Tuning a minibinder against the bacterial protein KDF56_19580

The target is KDF56_19580, a bacterial UPF0225 protein, and the sequence used here may be a single domain of it. Its binding site runs across several beta strands, where nonpolar side chains sit among charged ones, and extends onto nearby helices and arginine-bearing loops.

Target sequence: MNDSETERPQRRDERPCPCGSGRSYGTCCMPFHHGKAKAPTAEALMRSRYSAYYFRNSDYLVETKHPDHREPGLRKGLEKTIHQVNWAGLEILSISKGGHDDKTGKVEFIARYFAQGEPQEHHEISRFRRFKGEWKYVDDRG

Starting minibinder, 72 residues: GKELYAQFFPTEAGELMLRVIEVPEDANGNPDPDKPLPTIDIPVRSREEAERLAERLYREFGVKPFKRRRRQ

Predicted structure:
């Protein structure tokens, strides 16, 4: 009796996008991460940045941070901490502007995660602005 | 032992779910994004329904909520 058991991980592009859009990663955030498209709205950028945290894509997080708001050591700080969190979900609470024709926007959300086995919530109202036509993350308004 | 956690989980398409997440007891290592935590999504009609269901799951089965931080 031959028992050959090989279980392969599902490909990332086939899995549900971590951002909670209901689409696969390959049709949701992956094109943004791979430079095939730019996020068309502040919400799309927010979701793509969440998925970048999930997949440890520090380059995308640096690139999509508004250049005038990048603190010194941004990349090094991200790389130090990005591996320490197990992201569990994203809940968008509200959106103010940030549409296709807007130049600014705000997205209020809760990101849920486990750190050191403890469940945590991060509540943020993120500000976004276009820079040379592309949406960029500015800061947590608080 | 595994721990179960519940969160309100609305999709971008407007589907409303209560997401139940299974976390291994020993989750002390670096998370692996290619091994996602097992989940079950339970449809609900509103956030309020999700909250009532979550309270029931907590009382009856020990399914825990995420801790919400208030600004101080």
């Amino acid at each position: 009796m031959n028992d050959s058991e090989t279980e392969r991980p599902q490909r990332r592009d086939e899995r549900p996008c971590p951002c909670g859009s209901g689409r696969s990663y390959g049709t949701c955030c992956m094109p943004f991460h791979h430079g095939k498209a730019k996020a068309p709205t502040a919400e799309a950028l927010m979701r793509s940045r969440y998925s970048a945290y999930y997949f440890r894509n520090s380059d995308y997080l640096v690139e999509t941070k508004h250049p005038d708001h990048r603190e010194p050591g941004l990349r090094k700080g991200l790389e130090k901490t990005i591996h320490q969190v197990n992201w569990a979900g994203l809940e968008i609470l509200s959106i103010s502007k940030g549409g296709h024709d807007d130049k600014t926007g705000k997205v209020e959300f809760i990101a849920r995660y486990f750190a050191q086995g403890e469940p945590q919530e991060h509540h943020e109202i993120s500000r976004f602005r276009r820079f040379k036509g592309e949406w960029k993350y500015v800061d947590d308004r608080g | 032992g595994k721990e179960l956690y519940a969160q309100f989980f609305p999709t971008e398409a407007g589907e409303l779910m209560l997401r139940v997440i299974e976390v291994p007891e020993d989750a002390n290592g670096n998370p692996d994004p290619d091994k996602p935590l097992p989940t079950i999504d339970i449809p609900v009609r509103s956030r309020e329904e999700a909250e009532r269901l979550a309270e029931r799951l907590y009382r009856e089965f020990g399914v825990k909520p995420f801790k919400r931080r208030r600004r101080q």

Every structure and outcome below is computed, and none has been confirmed by experiment.

At the start, the binder's first strand lies against the target, with Y5 on target F114 and P119. Just past that strand, binder E12 pairs with target R23 and R47. Binder I21, V23, L37 and F66 also gather around target F114, while binder P33 rests on target Y54 and F55, and binder D34 pairs with target R12 and R15. Mutations always refer to the binder, and each trial is built on and compared with the current lead, the best design so far.

1. Next to the current lead, the Y5F+F8Y variant is predicted to bind worse. It removes a hydroxyl from the ring lying on target F114 and P119 and adds one to the ring on target E91. The variant has no reliable pose, so its new contacts are unknown and neither first-strand change can be singled out.

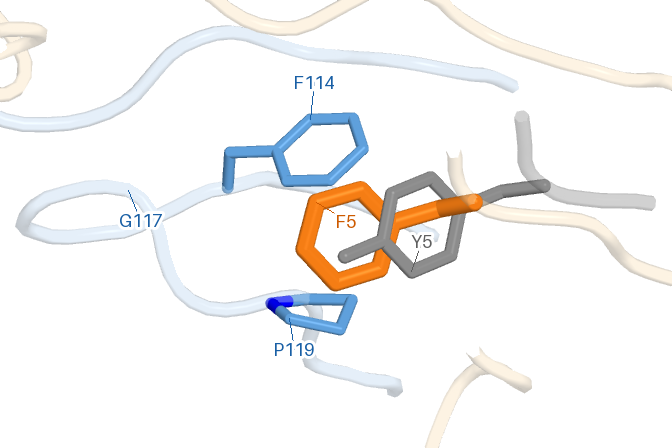
Y5F beside target F114, G117 and P119, with the old side chain gray, the new one orange and target residues blue. Throughout, dashed lines are the polar contacts of just the one model drawn; some don't hold up in repeat predictions, and the text doesn't count them.

2. P10Y+F66H is predicted to make the binder bind far worse. Binder P10 sits on target E91, and the loop residue F66 nestles among target A88, R112, F114, P119 and E121. A smaller, more polar histidine may suit that patch poorly, but the variant's placement is uncertain and the bulky tyrosine could also be responsible.

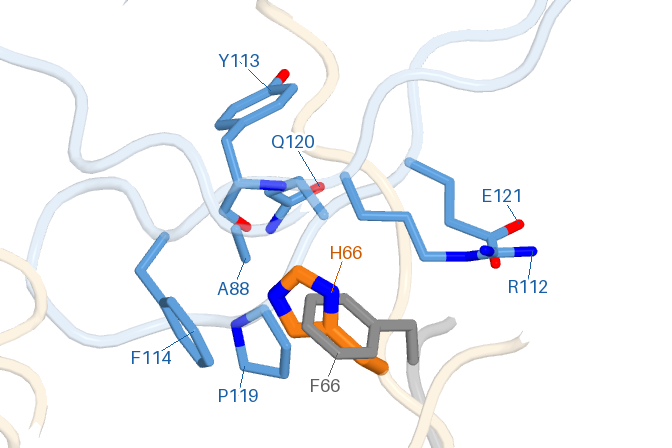
F66H overlaid on the lead's pose, near target A88, R112, F114 and P119.

3. With F8L+R71L, the binder's modelled grip on the target is far weaker. In the lead, F8 touches target E91 and hydrogen-bonds through its backbone to target R112, while R71 in the tail only grazes target H123, E124 and D140. Losing the ring or a positive charge near those acids could matter, though no dependable pose shows which.

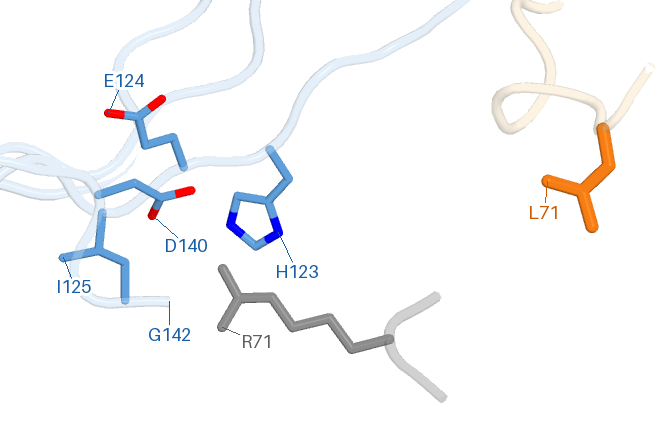
R71L overlaid on the lead's pose, near target H123, E124 and D140.

4. Predicted affinity after F9R+E12D is reduced. Binder F9 lies over target G20 and G89, and glycines let a flat ring approach the backbone closely. Arginine brings a charge to that spot, and aspartate shortens the acid reaching for target R23 and R47. Both are plausible costs, but the new contacts are unresolved.

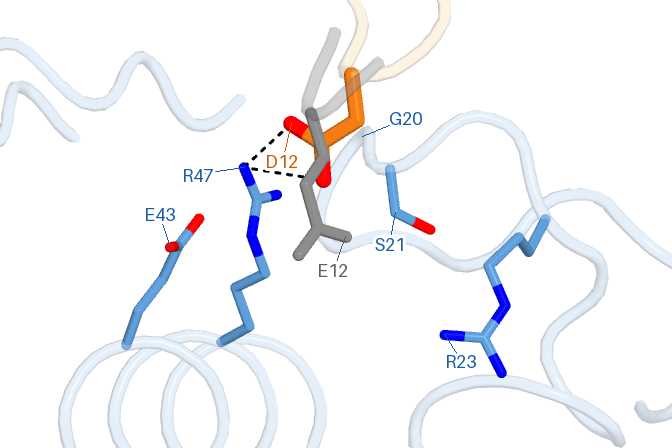
E12D with target G20, S21, R23, E43 and R47.

5. Compared with the current lead, N30L+F66E is expected to bind far worse. Binder N30, in a loop, merely brushes target H83, whereas F66 is well engaged. Glutamate would replace its ring with a negative charge near target E121. That makes F66E the likelier cause, although it is not isolated and the pose is uncertain.

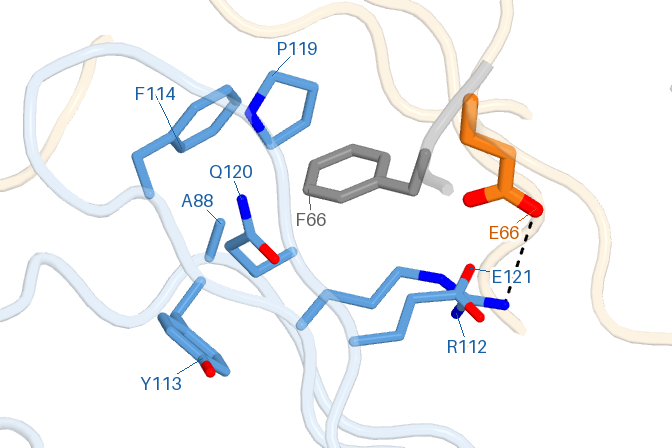
F66E with target A88, R112, F114, P119 and E121.

6. E12N makes the binder bind worse in the prediction. The glutamate forms salt bridges with target R23 and R47 and a backbone hydrogen bond with target G20, but also sits near the like-charged target E43. Asparagine would ease that repulsion while giving up the bridges. No trustworthy pose emerges, but this single mutation suggests that glutamate's charge, reach or both outweigh the repulsion.

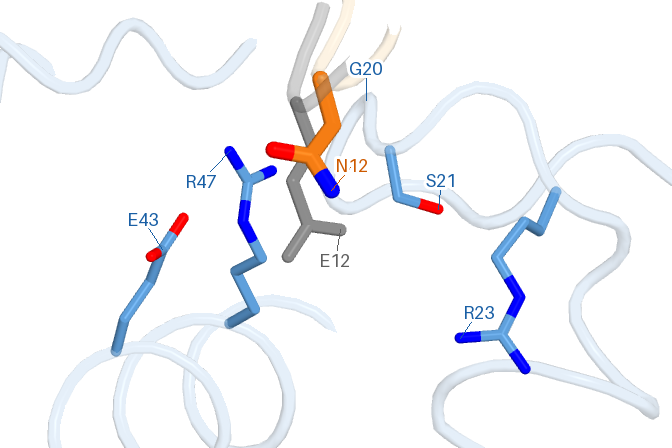
E12N with target G20, S21, R23, E43 and R47.

7. With P36K+R71E, the binder is predicted to grip far less well. Binder P36 rests against target R15, so lysine would put like charges together and loosen the loop. R71E brings an acid toward target E124 and D140. Repulsion at either place is a reasonable guess, with no settled pose to confirm it.

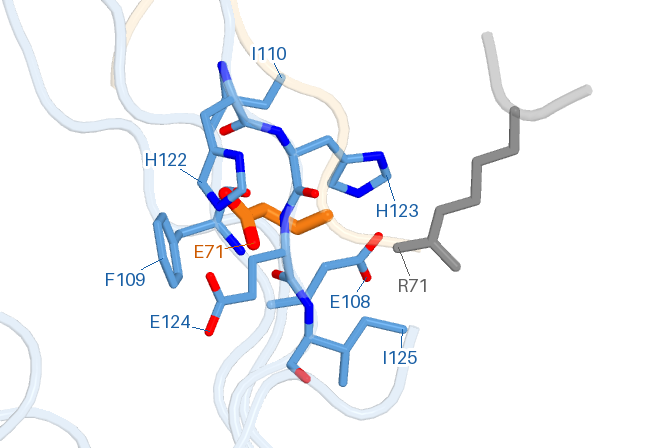
R71E overlaid on the lead's pose, near target H122, H123 and E124.

8. Computed affinity after P31F+F66K is sharply reduced. Binder P31 fits against target V85 and N86, with its backbone bonded to target R56. Phenylalanine asks for much more room in that loop, while lysine takes the aromatic face from position 66. The variant cannot be placed reliably, and the effects cannot be separated.

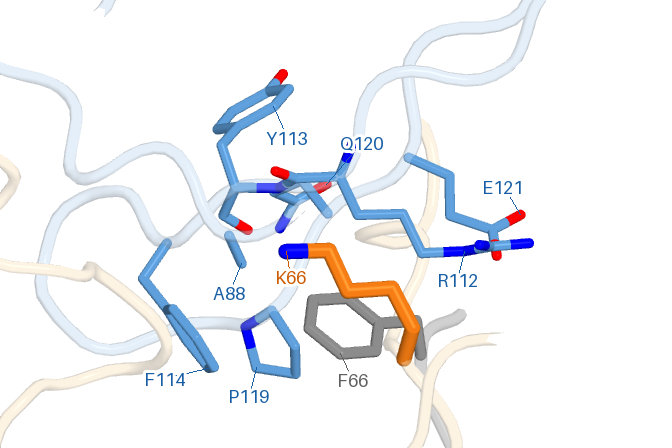
F66K overlaid on the lead's pose, near target R112, F114, P119 and E121.

9. Against the current lead, the I21V+P31A variant is modelled to bind far worse. Both side chains shrink: I21, on the second strand, covers target A88 and F114, and P31 meets target V85 and N86. Either change could leave a gap in the packing, but the replacements' contacts cannot be read with confidence.

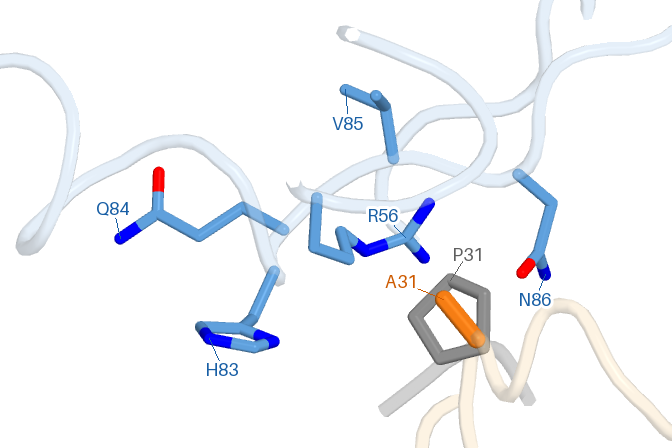
P31A with target R56, H83, Q84, V85 and N86.

10. R19Q+F66L is expected to make binding far worse. Binder R19 only skims target A88 here. Leucine keeps position 66 hydrophobic, yet the variant finds no convincing pose. This hints that the patch around target F114 and P119 wants a flat ring, though R19Q may share the blame.

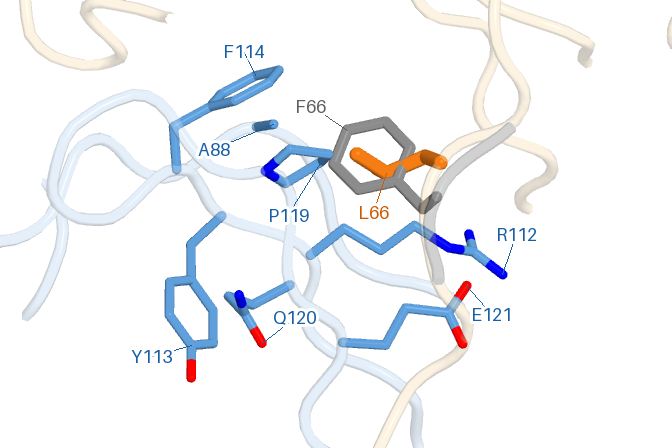
F66L overlaid on the lead's pose, near target A88, R112, F114 and P119.

11. With T11A+V23I, the predicted grip is far weaker. Binder T11 lightly touches target G20 and S21, and V23 leans on target F114. One mutation strips a strand-friendly polar side chain, and the other adds a carbon. The old contacts do not explain so large a drop, and the new ones are undetermined. The starting design remains the lead.

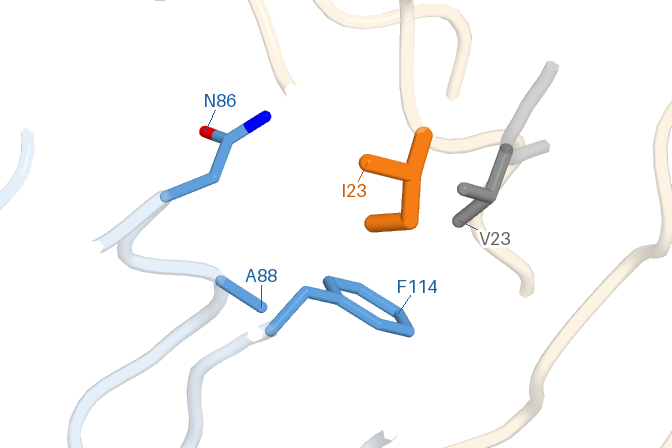
V23I overlaid on the lead's pose, near target N86, A88 and F114.

12. Predicted affinity after K67P is greatly improved. The lysine hardly engages target P119, Q120 and E121, whereas proline settles against P119. Elsewhere, binder R19 gains a hydrogen bond to the backbone of target A88, and binder A27 bonds backbone to backbone with target G117. Proline restricts the backbone, so it may also steady the loop carrying F66. K67P is carried forward.

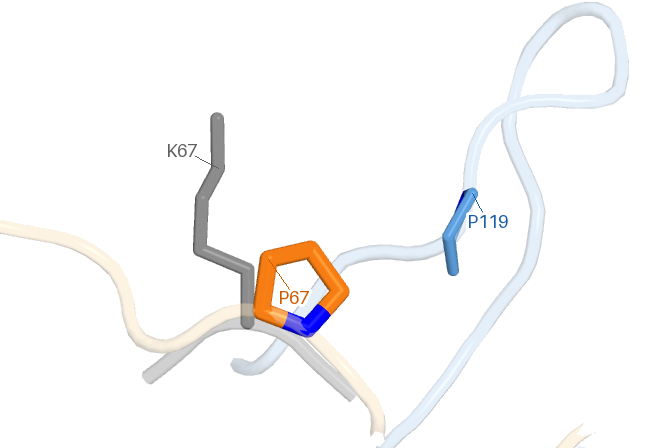
K67P with target P119.

13. Next to the current lead, the Y5I variant is predicted to bind far worse. Tyrosine spans target F114 and P119, both good partners for an aromatic ring, while the isoleucine variant has no credible pose. Since this mutation stands alone, it shows that hydrophobicity is not enough here. The ring, its hydroxyl or both probably matter.

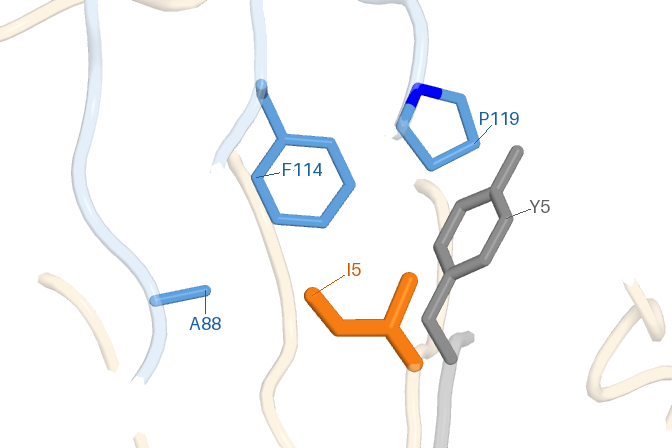
Y5I overlaid on the lead's pose, near target A88, F114 and P119.

14. R19I+I21W is computed to make the binder bind far worse. Isoleucine cannot make the arginine's hydrogen bond to the backbone of target A88, and tryptophan may be too large for the space I21 fills against target A88 and F114. With the pose in doubt, either second-strand change could account for it.

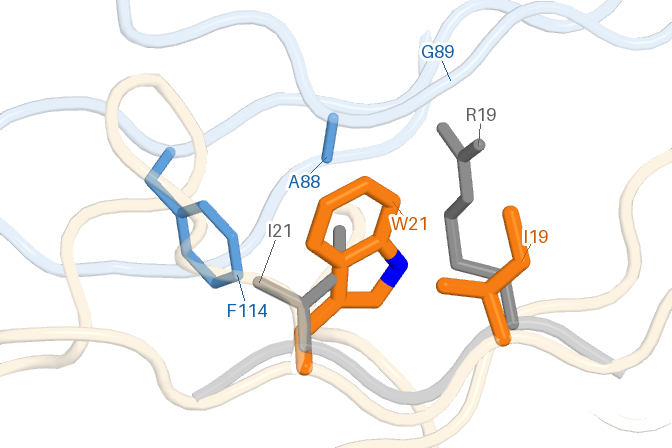
R19I+I21W overlaid on the lead's pose, near target A88, G89 and F114.

15. With P36D+P67R, the binder is expected to grip far more weakly. Aspartate might in principle pair with target R15, but no reliable pose shows it doing so. Both loops lose a proline, one resting on target R15 and the other on target P119. Given trial 12, losing P67 probably explains at least part of the fall.

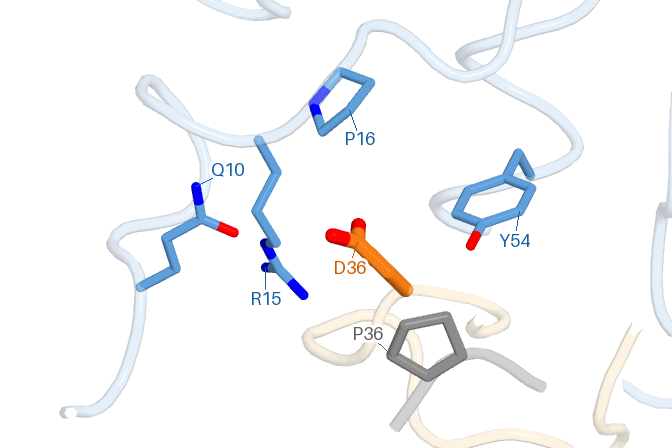
P36D with target Q10, R15, P16 and Y54.

16. Modelled affinity after V23L+P31A is improved. Leucine keeps the contact with target F114. Alanine retains the backbone bond to target R56 and trades packing against target N86 for a backbone hydrogen bond to it, while binder L37 loses touch with N86. A longer side chain at 23 or a more adaptable loop at 31 could be helping. P31A also appeared in trial 9, so that loss may reflect I21V or the earlier background. Both V23L and P31A join the lead.

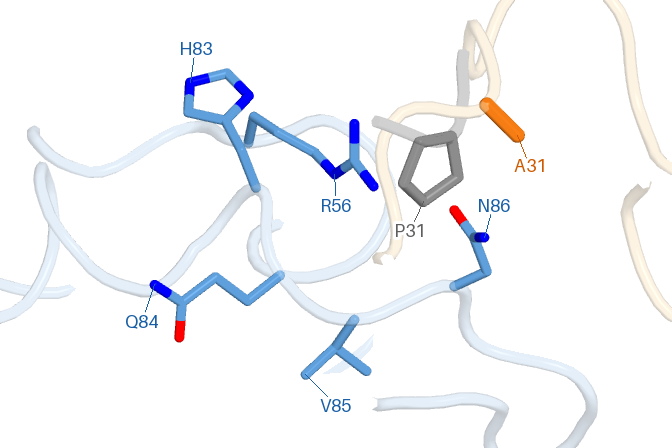
P31A beside target R56, V85 and N86.

17. Compared with the current lead, Q7F+T39S is predicted to bind better. Binder position 7 gives up a hydrogen bond to the backbone of target A88 and lays a ring across target A88, G89 and R112. Contacts along the strand readjust: binder F9 gains target E91 as P10 loses it, binder T11 meets target S21, and binder F8 loses its backbone bond to target R112. The backbone bond of binder E12 moves from target G20 to S21. Position 39 has no lasting target contact before or after, so Q7F is the likelier contributor, though untested alone. Both are kept.

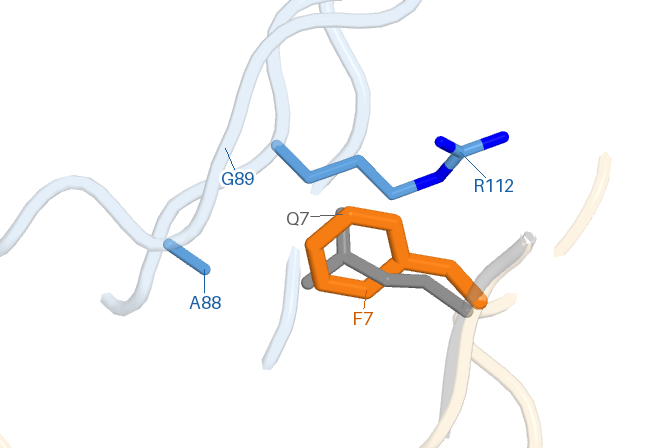
Q7F with target A88, G89 and R112.

18. R69S leaves predicted binding about the same. The arginine, in the binder's tail, only flanks target E121 and H123. Serine contacts E121 and bonds to it through the backbone, but binder A27 loses a backbone hydrogen bond with target Q116. The gain and loss may cancel, and the lead keeps R69.

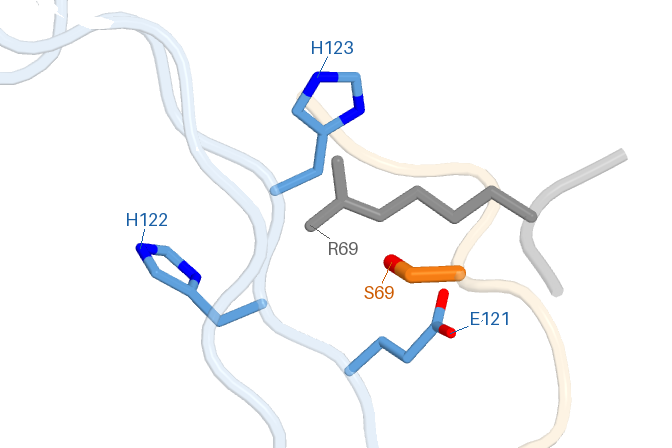
R69S with target E121, H122 and H123.

19. With F7Y+G29K, the binder is modelled to grip less well. Tyrosine bonds to the backbone of target A88 and still touches A88 and R112, but no longer covers target G89. Binder G29 lies lightly along target H83 to N86, and lysine finds no stable partner there. The pose shifts: binder F9 and T11 lose their packing on the target loop from G20 to G22, while binder P10, E12 and A27 gain contacts with target E91, R47 and N86, respectively. These gains apparently fail to compensate, and neither mutation is kept.

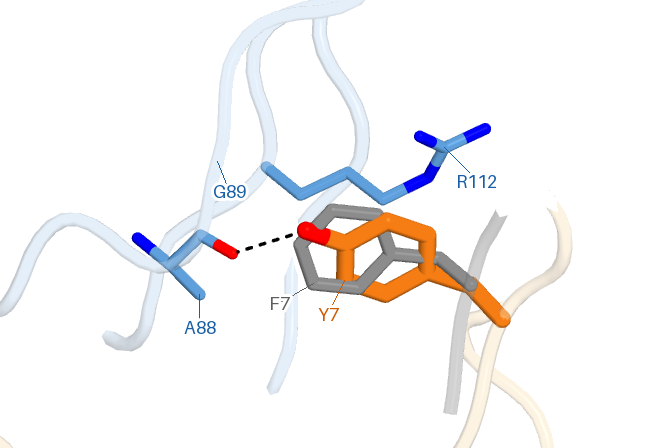
F7Y with target A88, G89 and R112.

The best design overall is the lead from trial 17, carrying Q7F+V23L+P31A+T39S+K67P. It is predicted to bind far better than the start, with a confidently modelled interface.

Final sequence: GKELYAFFFPTEAGELMLRVIELPEDANGNADPDKPLPSIDIPVRSREEAERLAERLYREFGVKPFPRRRRQ

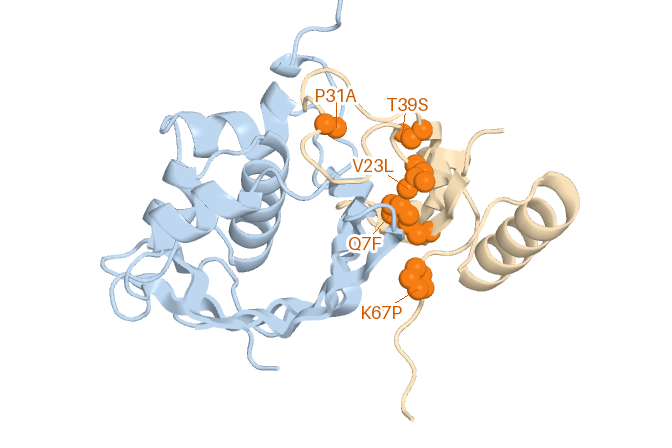
The whole final complex, with the target pale blue, the binder pale orange and side chains that differ from the start as orange spheres.

The predictions favor a closely fitted nonpolar cover over target A88, F114 and P119. On the binder, that means tyrosine at 5, phenylalanine at 7 and 66, medium aliphatic side chains at 21, 23 and 37, and proline at 67. Single mutations support Y5 and P67 directly. The case for F66 rests on its contacts and on paired mutations, all of which fare far worse.

Around that core, the predictions favor acids facing the target's arginines, with binder E12 at target R23 and binder D34, never mutated here, at target R12 and R15. Binder F9 and T11 lie on the target loop from G20 to G22, and binder R19 bonds to the backbone of target A88. Small binder residues supply backbone hydrogen bonds, A27 to target Q116 and G117, and A31 to target R56 and N86.

The changes to avoid are swapping Y5 for isoleucine, trading E12 for a shorter neutral side chain and putting a long basic residue back at 67. With less certainty, because the mutations came in pairs, the predictions also argue against replacing F8 or F66, resizing I21 and exchanging P36 for a charged residue.